# Mutating a minibinder against a DUF1828 protein

The target is a DUF1828 domain-containing protein from Bacillota: MNNIKIIKNWEDDSLLELKIEAMSEYISVNQLCYIQDTDLEGNGIKIKEFSYNFTNSCYVEFGKKEENFTPAFSLEFLPSDTSGKIKIEVDMEIADNEERKHRCCFYVDSEIGLVEQFGMKLIQMATQNTLEEISLNI

The starting binder is an 86-residue helical minibinder: NPPDFEFKTRAEAEKMSQDELLELFRQGARAFRELKRRGDPGSLREAAEVLASMKDIADVYAEKAKKSGEFLELQYMYLMIEAYMQ

The two are predicted to dock like this:
């Protein structure tokens, strides 16, 4: 089963704690991270814009990968053609200590219409208090 | 010191556990918001001092997290500091 699920666990003003679950036919992972509502909205906008201009890749982070100590989860929506099929590179990093980290990199399949809806749902989650859970493919 | 927040030296903070540092950080966040709400020049100067202390707390937490592997709350701390710096 291919999916990405994002659950809003709690929030403090503009800061959201998310549980992110990602799965393919081969791998299932989850992690917690924090993100500012404005960054989550920005991620949603980028993903929505990718759905209209899918010849270029789209990269978003939930958390920051600039510092490898904090939890990091990223999605790269790979360039596609007119088939409407989208491949998303999922990359997860969770530090074990200062020298090593748990890493998982794998691919989730989707399609352009669902990717557009996912971007719109991220914007809604970031800007409204009514959406607690979103799924990419479900 | 603002109510419910005690300034710690770097050396004092380094002796605290990660749980104690997180609680102190949360006290700092509440004190910062209160001082910003008051808005007078004295309160704003003290808010800057509280924020500086919160940055020190996060740095000490980060050093401890390197050994424990518990980085989630560090991310919370950095993001709150970033928001308060606006």
């Amino acid at each position: 089963m291919n999916n990405i699920k994002i659950i809003k666990n709690w929030e403090d003003d503009s800061l959201l704690e998310l549980k992110i679950e990602a799965m393919s036919e081969y791998i299932s992972v989850n992690q917690l991270c924090y993100i500012q509502d404005t960054d989550l909205e920005g991620n949603g906008i980028k993903i929505k814009e990718f759905s209209y201009n899918f010849t270029n890749s789209c990269y978003v982070e939930f958390g920051k990968k600039e510092e490898n100590f904090t939890p990091a989860f990223s999605l790269e929506f790979l360039p596609s053609d007119t088939s409407g099929k989208i491949k998303i590179e999922v990359d997860m990093e969770i530090a074990d200590n200062e020298e090593r980290k748990h890493r998982c990199c794998f691919y989730v399949d989707s399609e352009i219409g669902l990717v557009e809806q996912f971007g719109m749902k991220l914007i809604q989650m970031a800007t409204q208090n009514t959406l607690e859970e979103i799924s990419l493919n479900i | 010191n603002p109510p419910d927040f005690e300034f710690k030296t770097r050396a004092e903070a380094e002796k605290m556990s990660q749980d104690e540092l997180l609680e102190l950080f949360r006290q700092g966040a509440r004190a910062f918001r209160e001082l910003k709400r008051r808005g007078d020049p004295g309160s704003l100067r003290e808010a800057a001092e509280v924020l500086a202390s919160m940055k020190d707390i996060a740095d000490v937490y980060a050093e401890k997290a390197k050994k424990s592997g518990e980085f989630l709350e560090l991310q919370y701390m950095y993001l709150m500091i970033e928001a308060y710096m606006q």

The site lies mostly on the target's strands. From binder helix 4, Leu72 rests on target Leu32 and Tyr34, Tyr76 and Leu79 cover target Leu15 and Tyr34, and Met80 also meets Leu15. Binder Gln75 hydrogen bonds to the target backbone at Tyr34 and Pro71. On the flanks, binder Phe71 touches target Phe69, and binder Glu82 pairs with target Lys64.

All structures and binding outcomes here are computed predictions, not measurements. Mutations are always in the binder, and each variant is compared with its template, the best design so far.

## Helix 4 and the target's strands

Arg33 to Met, Glu73 to Leu and Glu82 to Gln are predicted to weaken binding greatly. In the template, Arg33 on helix 2 only grazes target Asp13, and Glu73 grazes target Tyr34. Neutralizing Glu82 removes the charge that pairs with target Lys64, a possible cost, but the variant has no reliable docking to inspect.

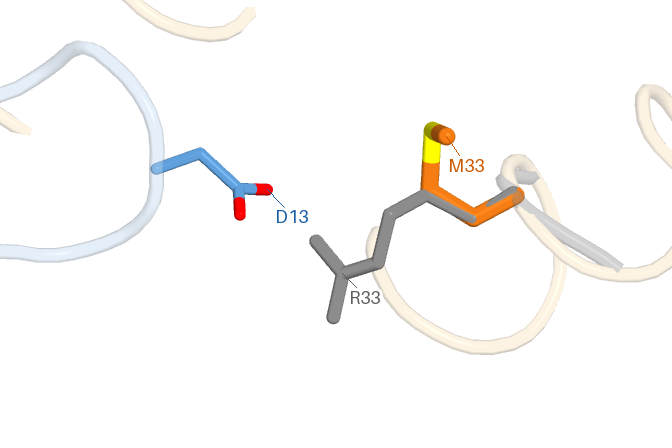
Arg33 to Met is overlaid on the template's pose near target Asp13, with the old side chain gray, the new one orange and the target blue. Throughout, dashed lines are the polar contacts of just the one model drawn; only those that persist from model to model count as bonds in the text.

With Leu72 to Tyr, Glu73 to Val and Met80 to His, predicted binding is much weaker. The binder cannot be placed with confidence. Tyrosine may be too bulky for leucine's place against target Leu32 and Tyr34.

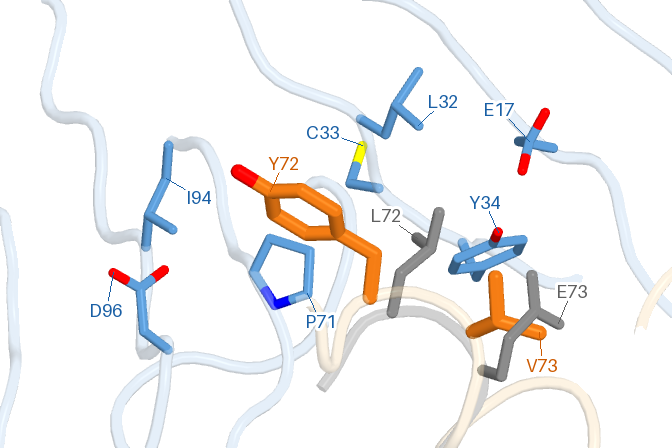
Leu72 to Tyr and Glu73 to Val are shown with target Glu17, Leu32 and Tyr34.

Arg33 to Asn, Tyr78 to His and Leu79 to Glu reduce predicted binding. Position 79 loses its packing on target Leu15 and Tyr34 and its backbone hydrogen bond to target Gln36, and the binder shifts. A carboxylate probably suits this greasy patch poorly.

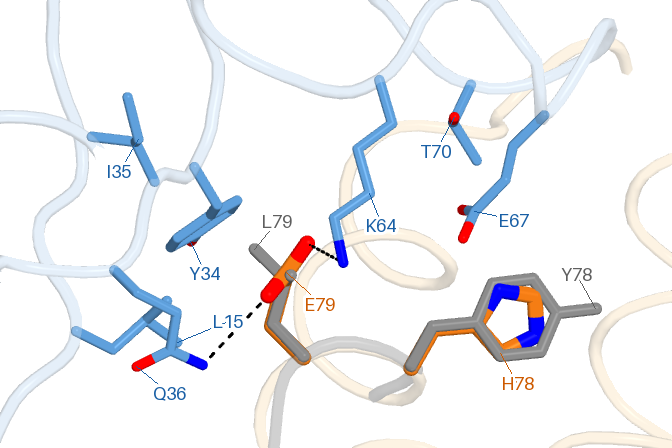
Leu79 to Glu and Tyr78 to His appear with target Leu15, Tyr34 and Gln36.

For Gly69 to Ile, Tyr76 to Lys and Ala83 to Thr, predicted binding is weaker. Lys76 leaves target Leu15 and forms a salt bridge with target Glu17, while Thr83 hydrogen bonds to target Gln36. However, the binder moves and Gln75 loses its bonds to the target backbone, which the new contacts apparently cannot offset.

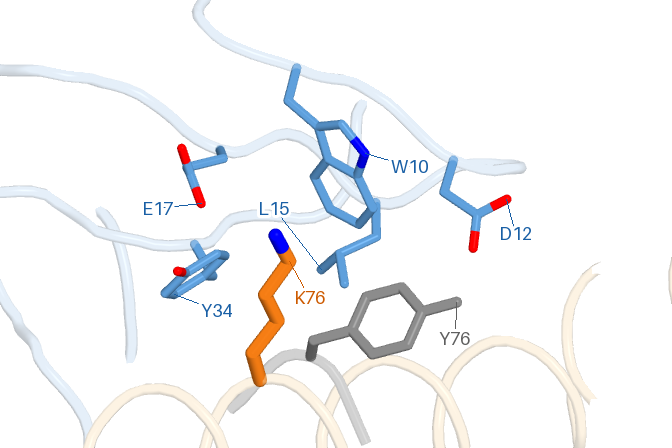
Tyr76 to Lys is drawn with target Trp10, Leu15, Glu17 and Tyr34.

Lys66 to Leu, Phe71 to Trp and Leu72 to Ile are predicted to weaken binding sharply. No dependable complex emerges. A larger ring by target Phe69, or a beta-branched side chain by target Leu32 and Tyr34, could spoil the fit.

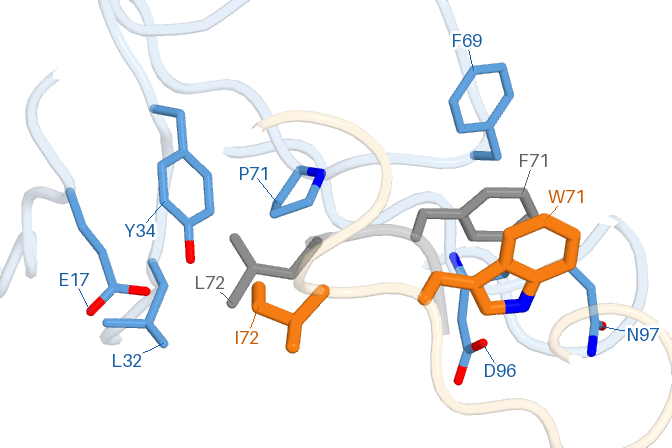
Phe71 to Trp and Leu72 to Ile are shown with target Leu32, Tyr34 and Phe69.

## The flanking loops and the middle of the site

Phe71 to Tyr, Met80 to Arg and Ala83 to Ile are predicted to strengthen binding. Arg80 keeps methionine's contact with target Leu15 and adds salt bridges and backbone hydrogen bonds at target Asp12 and Asp13. Its long stem and charged tip seem suited to a spot where nonpolar surface borders acids. Ile83 covers target Ser14, Leu15 and Gln36, where alanine hardly reached, and Tyr71 adds target Thr70 to its Phe69 contact. All three mutations enter the template and share the credit.

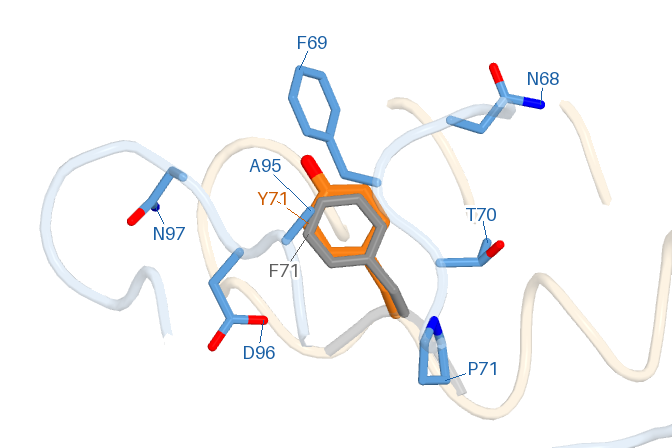
Phe71 to Tyr appears with target Phe69, Thr70 and Asn97.

Predicted binding is greatly reduced by Lys66 to Thr, Gln75 to Ile and Leu79 to Ile. The docking is uncertain, but isoleucine has no amide to reproduce Gln75's bonds to the target backbone at Tyr34 and Pro71.

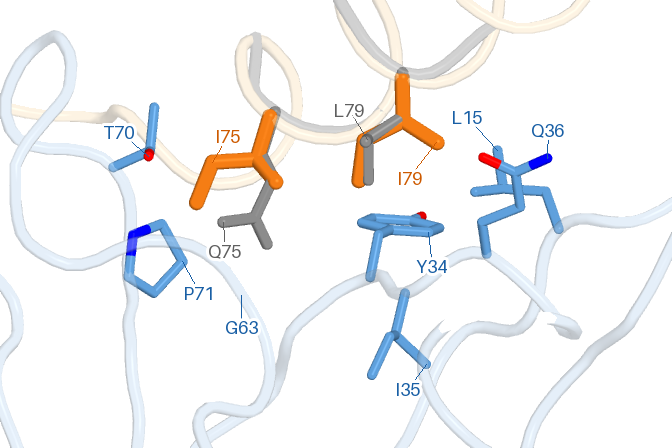
Gln75 to Ile and Leu79 to Ile are overlaid on the template's pose with target Leu15, Tyr34 and Pro71.

With Pro2 to Ser, Gln27 to Ser and Tyr61 to Phe, predicted binding is improved, and this becomes the template. These positions, in a loop, helix 2 and helix 3, make no lasting target contact before or after, so the cause is unclear. Elsewhere, binder Tyr71 gains target Asn97 and a hydrogen bond to the target's Glu98 backbone, and binder Lys66 settles against Glu98. Binder Glu73 loses both a close approach to the like-charged target Glu17 and a bond to target Tyr34, while Arg80 gives up its salt bridge to target Asp13.

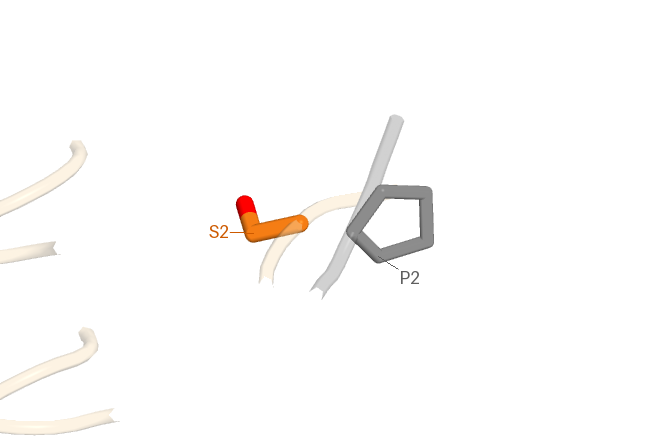
Pro2 to Ser is shown, with no target residue near enough to draw.

Tyr71 to Phe, Gln75 to Trp and Arg80 to His make predicted binding far weaker, leaving no trustworthy pose. They remove the groups that bond to the target at Glu98, Tyr34, Pro71 and Asp12, so the damage could be spread across the interface.

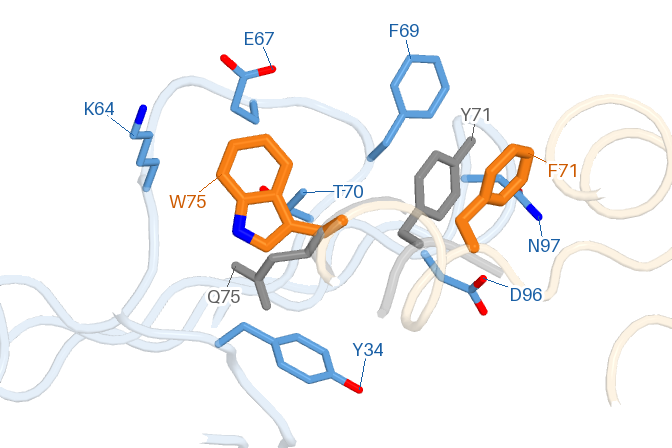
Tyr71 to Phe and Gln75 to Trp are drawn with target Tyr34, Phe69 and Asn97.

Lys66 to Ser, Leu74 to Glu and Arg80 to Val are predicted to weaken binding substantially. Valine scarcely reaches target Leu15 and offers nothing to target Asp12 or Asp13. Ser66 loses target Glu98, and Glu74's new contact with target Thr70 seems little compensation.

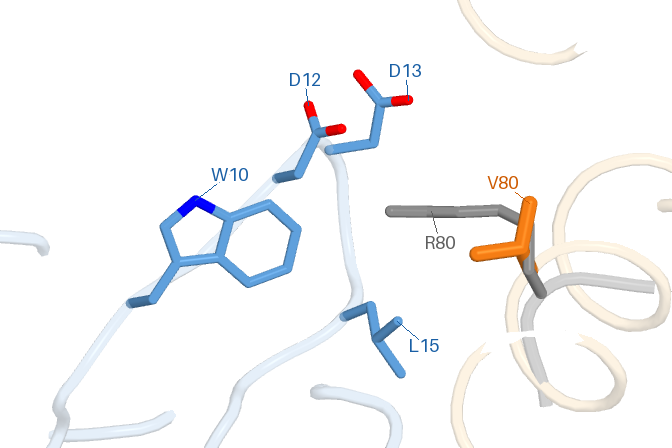
Arg80 to Val appears with target Asp12, Asp13 and Leu15.

After Tyr71 to Phe, Arg80 to Met and Ile83 to Arg, predicted binding is much reduced. Phe71 retains only target Phe69, and Met80 only target Leu15. Arg83 trades isoleucine's packing for a hydrogen bond to target Ser14. Both flanks appear to lose their grip.

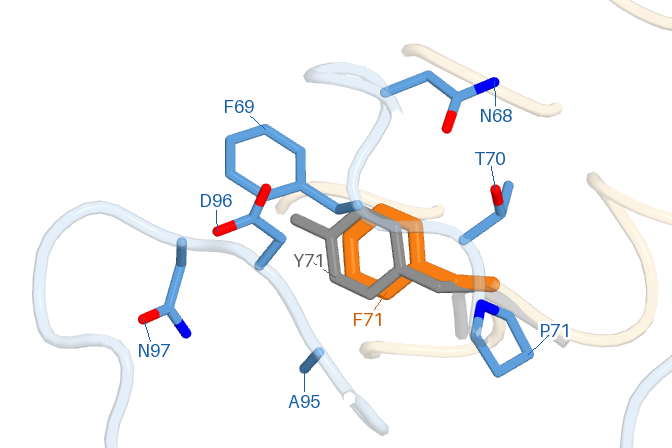
Tyr71 to Phe is shown with target Phe69, Ala95 and Asn97.

Arg33 to Lys, Tyr71 to Val and Gln86 to Tyr leave predicted binding far weaker. In this template Arg33 pairs with target Asp12 and Asp13, but lysine holds only Asp13. Val71 stays by target Phe69 without reaching target Ala95, Asn97 or Glu98, and Tyr86 loses glutamine's hydrogen bond to target Gln36.

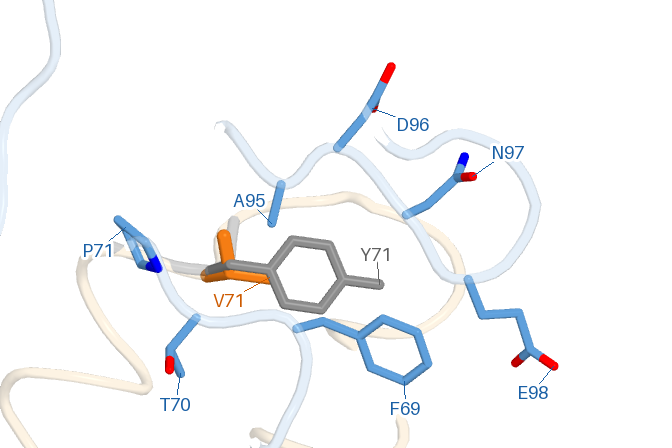
Tyr71 to Val is drawn with target Phe69, Ala95, Asn97 and Glu98.

Predicted binding is sharply reduced with Arg33 to Met, Tyr71 to Phe and Gln75 to Glu. Met33 leaves the target aspartates, and Phe71 keeps its packing but loses the bond to target Glu98. Glu75 still bonds to the target backbone at Tyr34 but not at Pro71, plausibly because a carboxylate accepts hydrogen bonds and cannot donate them.

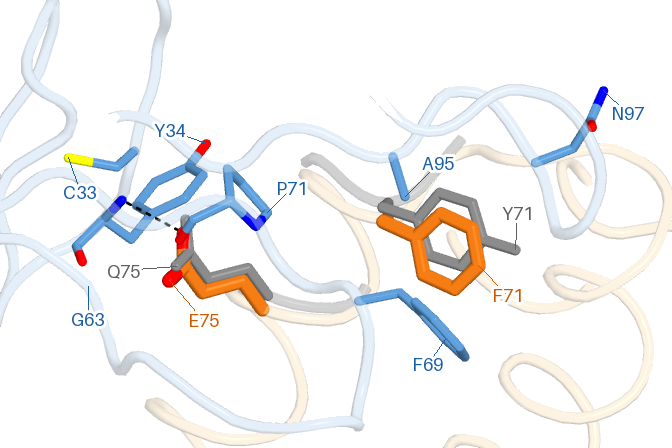
Tyr71 to Phe and Gln75 to Glu appear with target Tyr34, Phe69 and Pro71.

## Packing along helix 4

Leu74 to Met, Tyr76 to Ala and Glu82 to Leu are predicted to weaken binding greatly. No reliable placement is found. Likely costs are the ring that covers target Trp10, Leu15 and Tyr34, and the salt bridge to target Lys64.

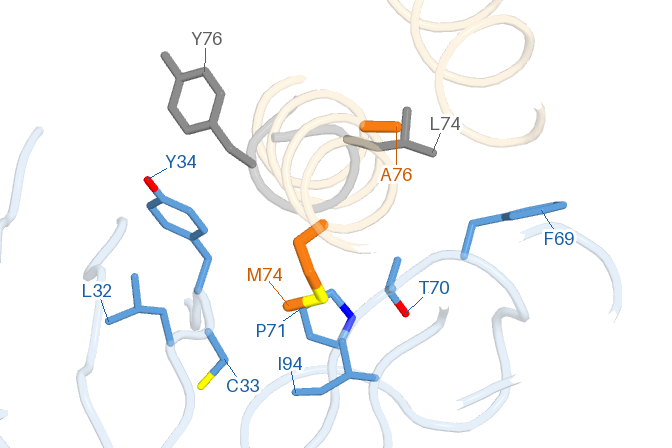
Tyr76 to Ala and Leu74 to Met are overlaid on the template's pose with target Tyr34, Phe69 and Thr70.

With Leu72 to Ala, Gln75 to Arg and Ile83 to Thr, predicted binding is much weaker and the pose is uncertain. The smaller residues offer less nonpolar surface to target Leu32 and Leu15, and arginine probably cannot match glutamine's fit against the target backbone.

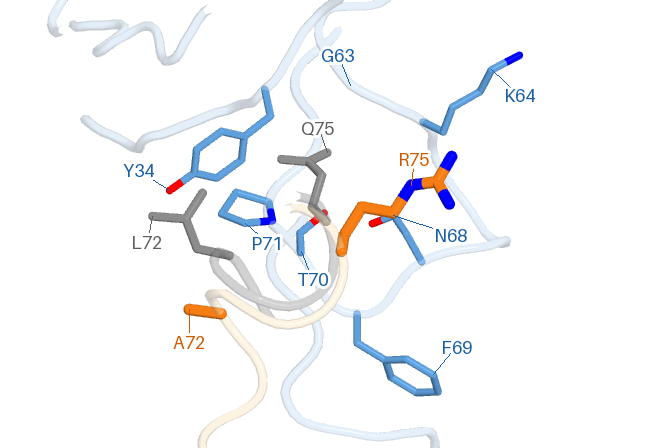
Gln75 to Arg and Leu72 to Ala are shown with target Tyr34, Thr70 and Pro71.

Arg33 to Asn, Tyr71 to Met and Ile83 to Trp greatly reduce predicted binding. Asn33 loses the salt bridges to target Asp12 and Asp13. Met71 preserves tyrosine's packing partners but not its bond to target Glu98, and Trp83, despite its size, misses target Leu15.

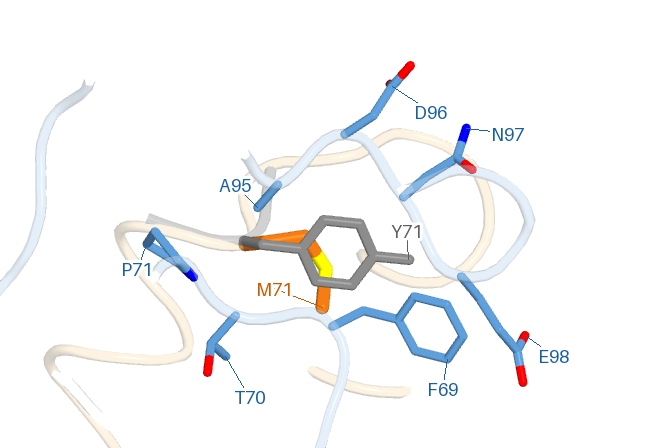
Tyr71 to Met is drawn with target Phe69, Ala95, Asn97 and Glu98.

For Leu72 to Phe, Leu74 to Phe and Arg80 to Tyr, predicted binding is far weaker, with no convincing complex. A ring at 72 may crowd target Leu32, Cys33, Tyr34 and Pro71, and Tyr80 cannot form a salt bridge with target Asp12.

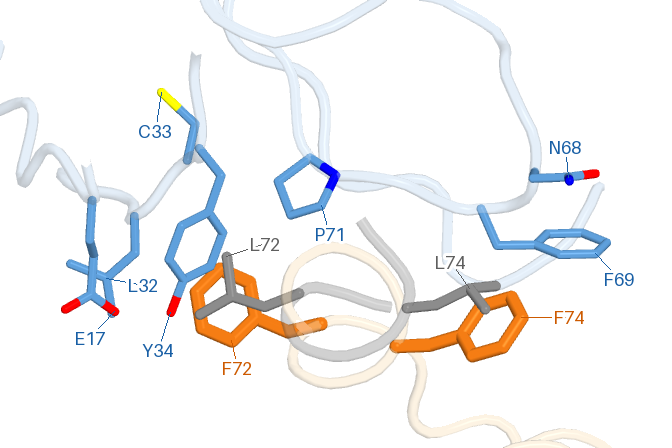
Leu72 to Phe and Leu74 to Phe appear with target Leu32, Tyr34, Phe69 and Pro71.

Lys8 to Leu, Tyr78 to Leu and Leu79 to Val are predicted to strengthen binding, and all pass into the template. Val79 keeps target Leu15 and Tyr34 and adds Ile35 and Gln36, while Leu78 meets target Asn68 where tyrosine had no stable partner. Binder Gln75 also picks up target Cys33. Smaller side chains may let the helix sit more snugly, though Leu8, in a loop off the interface, could contribute indirectly.

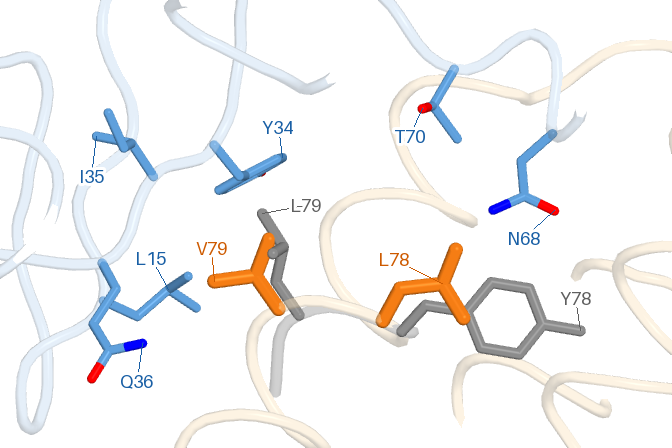
Leu79 to Val and Tyr78 to Leu are shown with target Tyr34, Ile35, Gln36 and Asn68.

Leu72 to Trp, Val79 to Ile and Glu82 to Asp make predicted binding much weaker. Trp72 reaches target Gln31 and Ile94 but leaves Cys33 and Tyr34. Ile79 loses target Ile35 and Gln36, and the shorter Asp82 no longer pairs with target Lys64. Backbone bonds from binder Lys66 and Gly69 to target Glu98 and Asp96 also disappear.

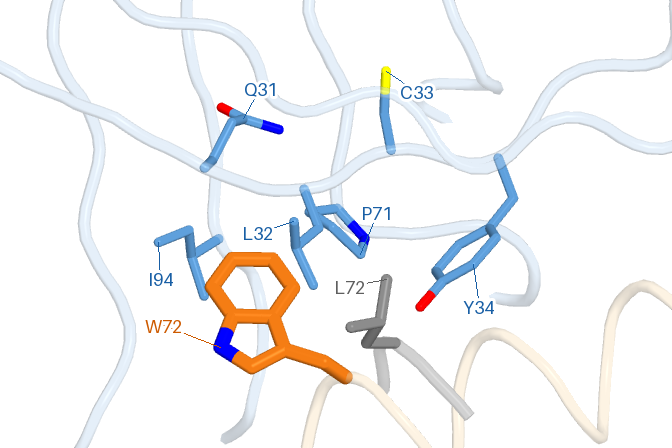
Leu72 to Trp is drawn with target Gln31, Leu32, Tyr34 and Ile94.

## The whole interface

The best design carries Ser2, Leu8, Ser27, Phe61, Tyr71, Leu78, Val79, Arg80 and Ile83, and its predicted binding is far stronger than the starting binder's: NSPDFEFLTRAEAEKMSQDELLELFRSGARAFRELKRRGDPGSLREAAEVLASMKDIADVFAEKAKKSGEYLELQYMLVRIEIYMQ

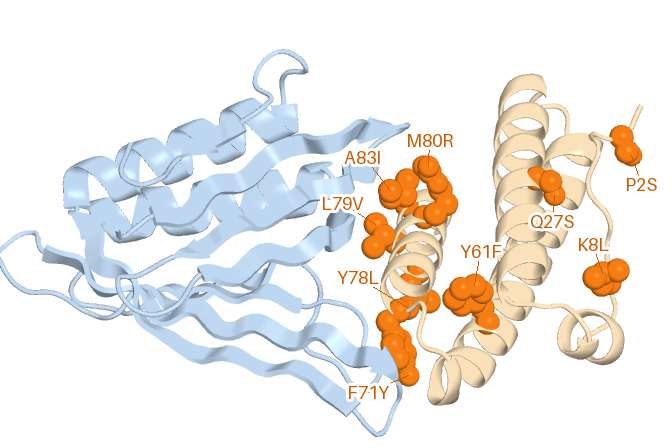
The final complex shows the target in pale blue and the binder in pale orange, with side chains that differ from the start as orange spheres.

The predictions favor a helix that lays closely fitted nonpolar side chains over target Leu15, Leu32 and Tyr34: leucine at binder position 72, a tyrosine ring at 76, compact valine at 79 and isoleucine at 83, with Leu78 alongside. Among them belongs Gln75, whose amide can both donate to and accept from the target backbone.

At the edges, they favor binder Arg33 and Arg80 facing target Asp12 and Asp13, and Glu82 reaching target Lys64. Binder Tyr71 is preferred against target Phe69, Ala95 and Asn97, although its bond to target Glu98 is absent from the final model.

They disfavor aromatic rings or alanine at 72, any tested replacement of Gln75, loss of the ring at 76, a charge or isoleucine at 79, and shortening or neutralizing the charged edge residues. Because every variant changes several positions together, each of these preferences is an inference from combinations.